Q: How can a binder grip a patch of beta sheet where tyrosines and greasy side chains lie among charged ones? The target is a bacterial DUF1653 domain-containing protein, and the binder is a helical minibinder of 80 residues.

Target: MTREIQLYSVYRHFKGNYYYVEDCATDSESGETVVIYRPLYGERRLWVRPLSMFLSAVDRQKYPHAEQEYRFEQIDL

Starting binder: SIDFSAILAGASRSEIIFLMVLLIIGARVLGNEALYERLKRRYRRSKGMSLDELRRFARSILEEYEAFVEELRRASGLSQ

Predicted complex (target, then binder):
Amino acid sequence: MTREIQLYSVYRHFKGNYYYVEDCATDSESGETVVIYRPLYGERRLWVRPLSMFLSAVDRQKYPHAEQEYRFEQIDL
Amino acid sequence: SIDFSAILAGASRSEIIFLMVLLIIGARVLGNEALYERLKRRYRRSKGMSLDELRRFARSILEEYEAFVEELRRASGLSQ
């Protein structure tokens, strides 16, 4: 099944930090969907990332012991 | 003391949700699992509220946990 992003939700990055997804937008140049999100640490500035990258799996060759399957996994609140 | 009514008066739904999420995740990061679970339960009750209901609800939570809100402000800190 294809993963879908949940807006207004917290995701844990596999390295341990938490992020809040604010929205999605369309990149007017590429036409790709980007995720608009912010870290729940530091200054909490907005970041963007292509949706496909946000939903992608952890590279198991690079991180064989990661506790998560996906780079960002939703925390059910 | 913090004037939560003033902070919330102009806040959008997404900003209010973000503040409540900060409390929840902050509790977990700081190791207070009991508070984390309590805040999660309260947050779940907020689903479906109108914006005005949500503002009042968020204010009541923030006022109830004001000492913890202060702790999170200091921990994020850097208001130098």

A: It has to cover nonpolar surface while leaving charges with water or a partner. All structures and outcomes here are computed, not measured, and real binding may differ.

Q: What does the binder mutant V21A+L22I do?

A: In helix 2, V21 rests on target V10 and Y20, and L22 on target R44. Predicted affinity decreases. The mutant has no reliable placement, and neither substitution can be blamed separately.

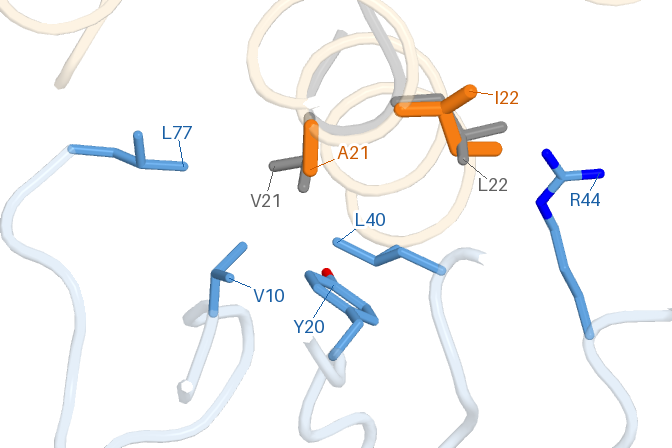
V21A+L22I near target V10, Y20 and R44, with old side chains gray, new ones orange and target residues blue. These views use one predicted model apiece and draw its polar contacts as dashes; the discussion ignores those that don't recur across predictions.

Q: And L22D+I25R?

A: L22 touches target R44, while I25 lies against target V10, Y18 and L40. The predicted loss is large, with no dependable bound arrangement. Putting charge against that nonpolar patch is a plausible cause, though either substitution could contribute.

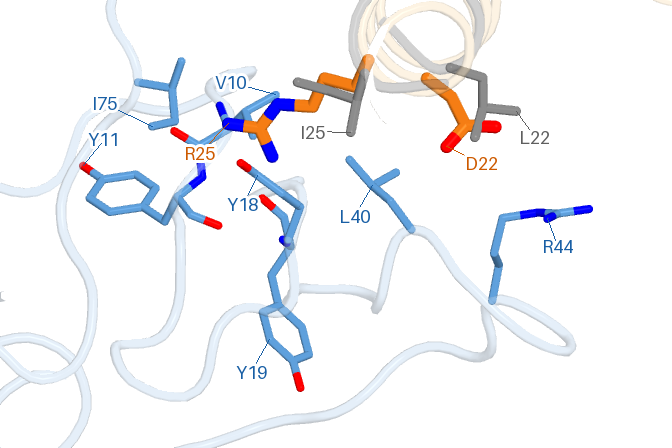
L22D+I25R laid onto the earlier design's pose, near target V10, Y18, L40 and R44.

Q: What about V21A alone?

A: Trimming the valine that meets target V10 and Y20 is expected to hurt, so the start remains the incumbent. The docking becomes uncertain, perhaps because this sequence relies on the valine's extra bulk.

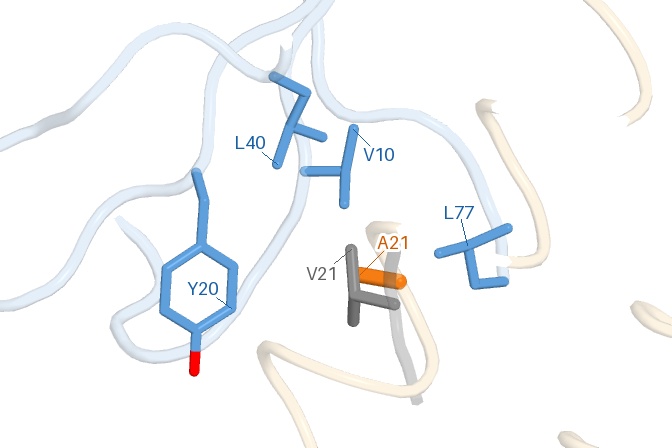
V21A beside target V10, Y20, L40 and L77.

Q: And V21A+L23A?

A: This trims the same valine along with L23, which has no consistent target contact. The result is a predicted gain, and the pair becomes the incumbent. A21 only grazes target V10, L40 and L77, while binder S14 gains hydrogen bonds to target Y20 and E22. Since V21A alone is unfavorable, L23A makes the difference in this combination, possibly by letting the helix settle differently.

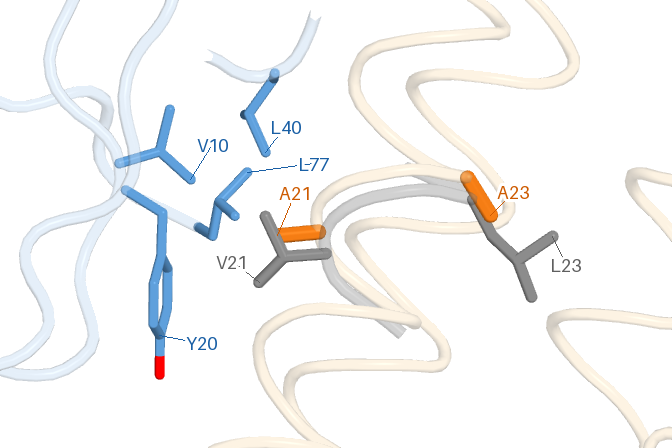
V21A+L23A with target V10, Y20, L40 and L77.

Q: How does F18W+R44H fare?

A: Binder F18 sits against target Y20, R38, L40 and R44. The binder's own R44, in helix 3, touches target L77 and hydrogen-bonds to the backbone of target D76. The pair is predicted to impair binding. W18 keeps the same partners, while H44 touches L77 and bonds to its backbone instead. Target R44 gains a salt bridge with binder E15 but loses binder L22, and binder A21 settles against target L40. These mixed changes offer no clear explanation.

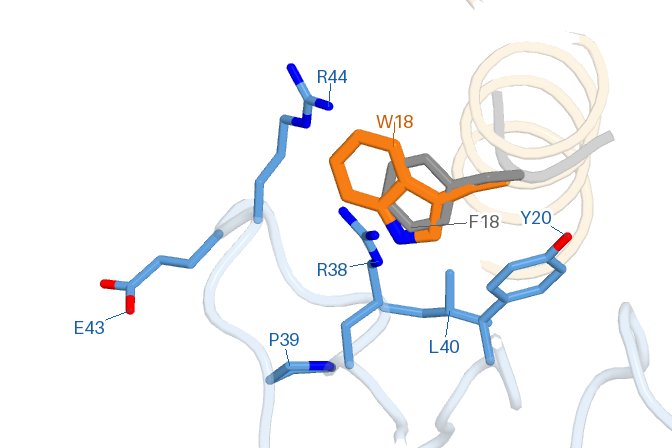
F18W among target Y20, R38, L40 and R44.

Q: What happens with I17Y?

A: I17, in helix 2, leans on target Y20. Predicted affinity decreases sharply, and no trustworthy complex emerges. The tyrosine ring may be too bulky for that space.

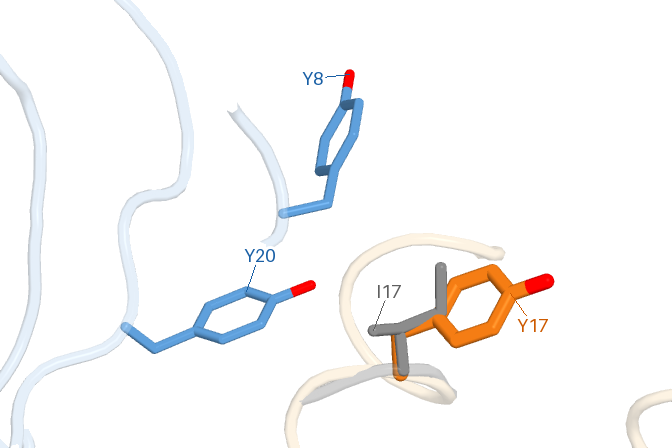
I17Y near target Y8 and Y20.

Q: And F18R+L22V?

A: Both original residues touch target L40 and R44, with F18 also reaching Y20 and R38. This is expected to hurt badly. The binder's position is unresolved, but added charge and reduced nonpolar bulk are both suspects.

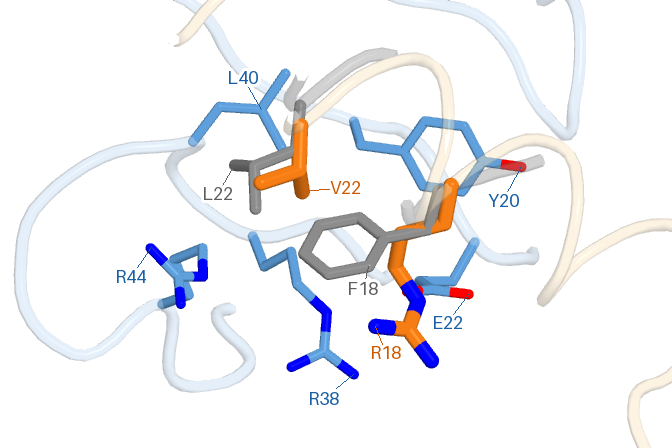
F18R+L22V with target Y20, R38, L40 and R44.

Q: What does F18R do by itself?

A: Replacing just the ring that lies on target Y20, R38, L40 and R44 also gives a large predicted loss. R18 still touches target Y20 and R38 and forms a salt bridge with target E22, but its charge sits close to that of R38. Repulsion and the lost L40 and R44 contacts probably outweigh the bridge.

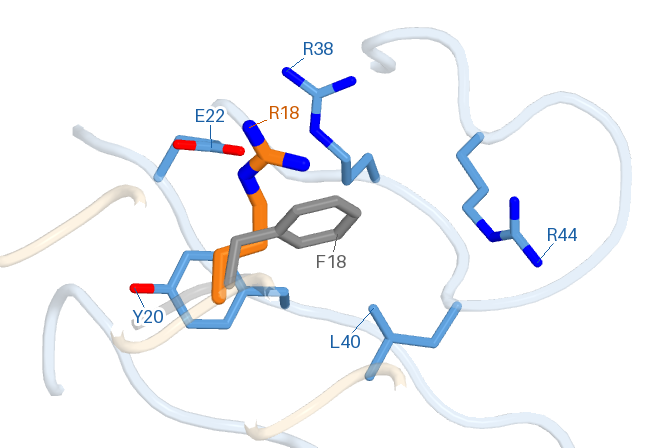
F18R beside target Y20, E22 and R38.

Q: And F18N, which is uncharged?

A: Exchanging the same ring for a small amide is predicted to impair binding severely. No convincing pose results. Asparagine likely cannot cover the target's tyrosine, leucine and arginine stems as a broad ring does.

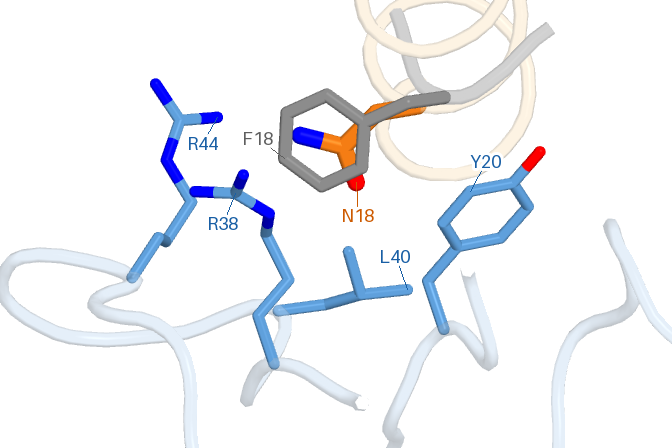
F18N among target Y20, R38, L40 and R44.

Q: What about F18V?

A: With valine replacing the ring on that patch, predicted affinity decreases steeply. The mutant cannot be placed with confidence. Greasiness alone seems insufficient here, so reach and a flat face probably matter.

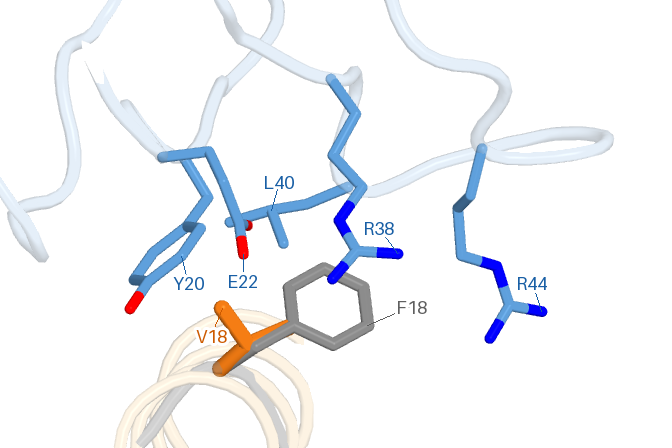
F18V laid onto the earlier design's pose, near target Y20, R38, L40 and R44.

Q: How does L22I fare alone?

A: L22 contacts target L40 and R44 in the incumbent. The substitution is predicted to improve binding and is carried forward. I22 retains only the R44 contact, so the contacts do not explain the gain. Its earlier appearance in an unfavorable pair, with L23 still present, was a poor guide to its effect here.

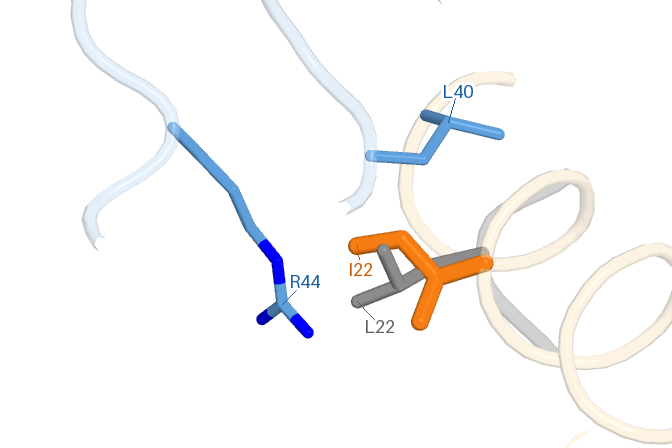
L22I beside target L40 and R44.

Q: And F18W on this incumbent?

A: F18 still meets target Y20, R38, L40 and R44. Predicted affinity is essentially unchanged, so phenylalanine stays. W18 keeps all those partners except L40. Binder I22 shifts from target R44 to Y41, and both I22 and binder G26 make backbone hydrogen bonds with that tyrosine. A larger aromatic appears tolerable, hinting that R44H caused the earlier loss, although the backgrounds differ at position 22.

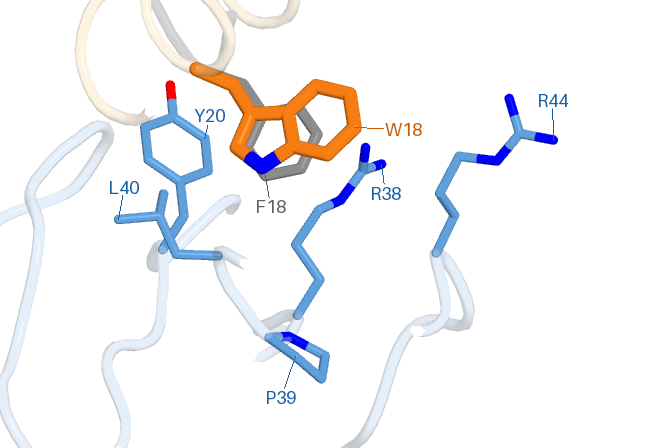
F18W with target Y20, R38, P39, L40 and R44.

Q: What does R28F do?

A: R28, in helix 2, only brushes target Y18. The predicted loss is nevertheless large, and the binding mode becomes unclear. So faint a contact does not account for that, though this position may need a polar side chain.

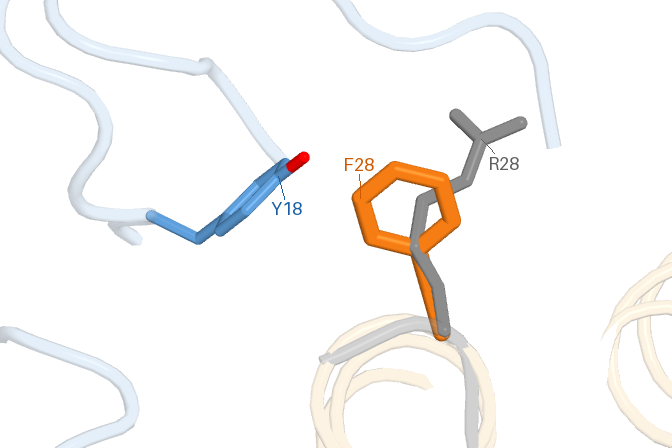
R28F laid onto the earlier design's pose, beside target Y18.

Q: And F18Q+I25F?

A: F18 covers the patch around target Y20, and I25 covers target V10, Y18 and L40. Changing both is expected to hurt greatly. There is no reliable complex to inspect, but glutamine removes an aromatic face, and phenylalanine may crowd the space that isoleucine fills.

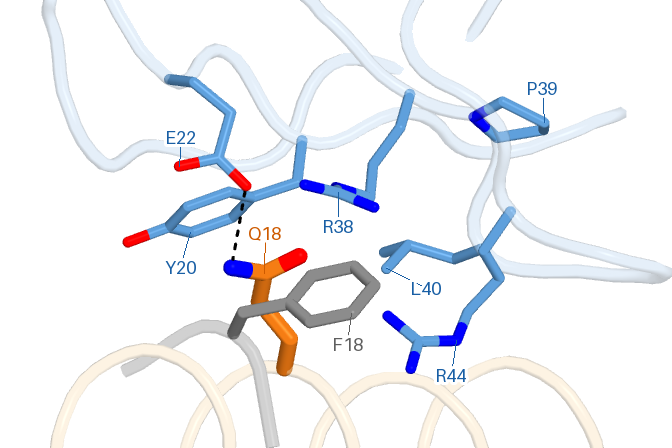
F18Q near target Y20, R38, L40 and R44.

Q: How about I17V+I25E?

A: I17 touches target Y20, and I25 target V10, Y18 and L40. Predicted affinity decreases drastically, with no settled docking. Stripping water from glutamate against nonpolar residues is probably costly, although shortening I17 may contribute.

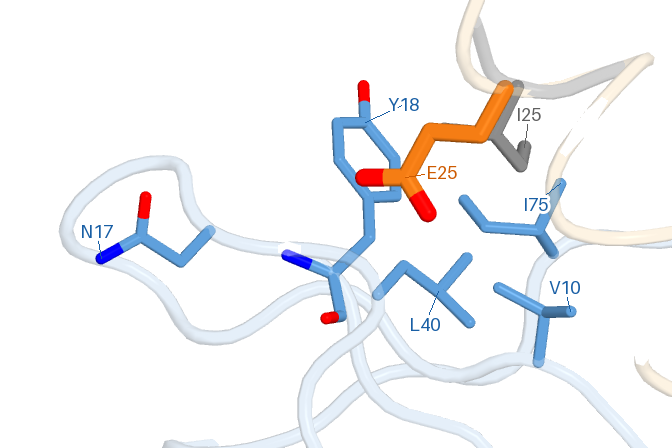
I25E laid onto the earlier design's pose, near target V10, Y18 and L40.

Q: And L19H+F57L?

A: Neither L19 in helix 2 nor F57 in helix 4 has a lasting target contact. Predicted affinity increases, and both substitutions are kept. The new residues make no steady contact either, but binder R44 gains a hydrogen bond to the backbone of target L77. An adjustment among the helices could be responsible, and neither substitution can be credited alone.

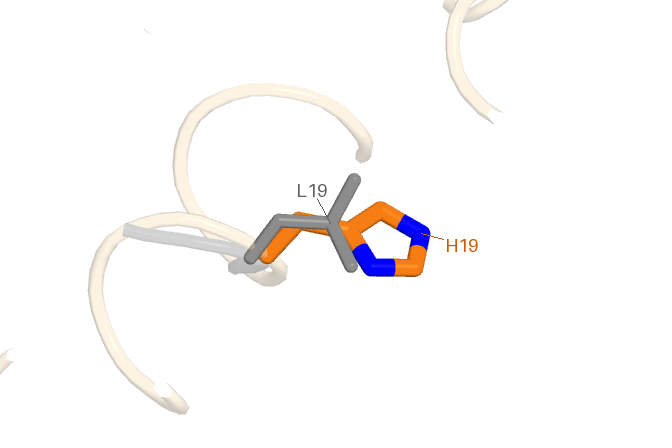
L19H, with no target residue close enough to be drawn.

Q: Which design comes out best overall?

A: The one carrying L19H+V21A+L22I+L23A+F57L, a large predicted gain over the start with a confidently modelled interface.

Its sequence: SIDFSAILAGASRSEIIFHMAIAIIGARVLGNEALYERLKRRYRRSKGMSLDELRRLARSILEEYEAFVEELRRASGLSQ

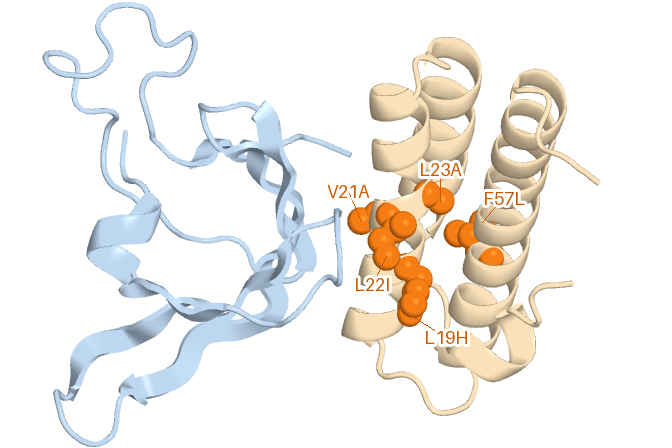
The whole final complex, with the target pale blue, the binder pale orange and side chains that differ from the start as orange spheres.

Q: What does this target want from a binder?

A: The predictions favor a largely nonpolar helix face across the target's strands. Binder position 18 needs an aromatic ring, phenylalanine or tryptophan, against target Y20, R38 and R44. Isoleucine suits position 17 on target Y20, position 22 on target R44, and position 25 on target V10, Y18 and L40, with binder V29 also resting on Y18.

Around that core, binder S14 touches target Y8 and hydrogen-bonds to Y20. From helix 3, binder K40, Y43 and R44 gather around target L77, with the arginine bonding to the backbone of target D76 and L77. Alanine at binder position 21 is favored only alongside L23A, so residues outside the interface deserve attention too.

The predictions argue against small, polar or positive side chains at binder position 18, tyrosine at 17 and phenylalanine at 28. Charge or extra bulk at 25 also looks best avoided, though that evidence comes only from paired substitutions.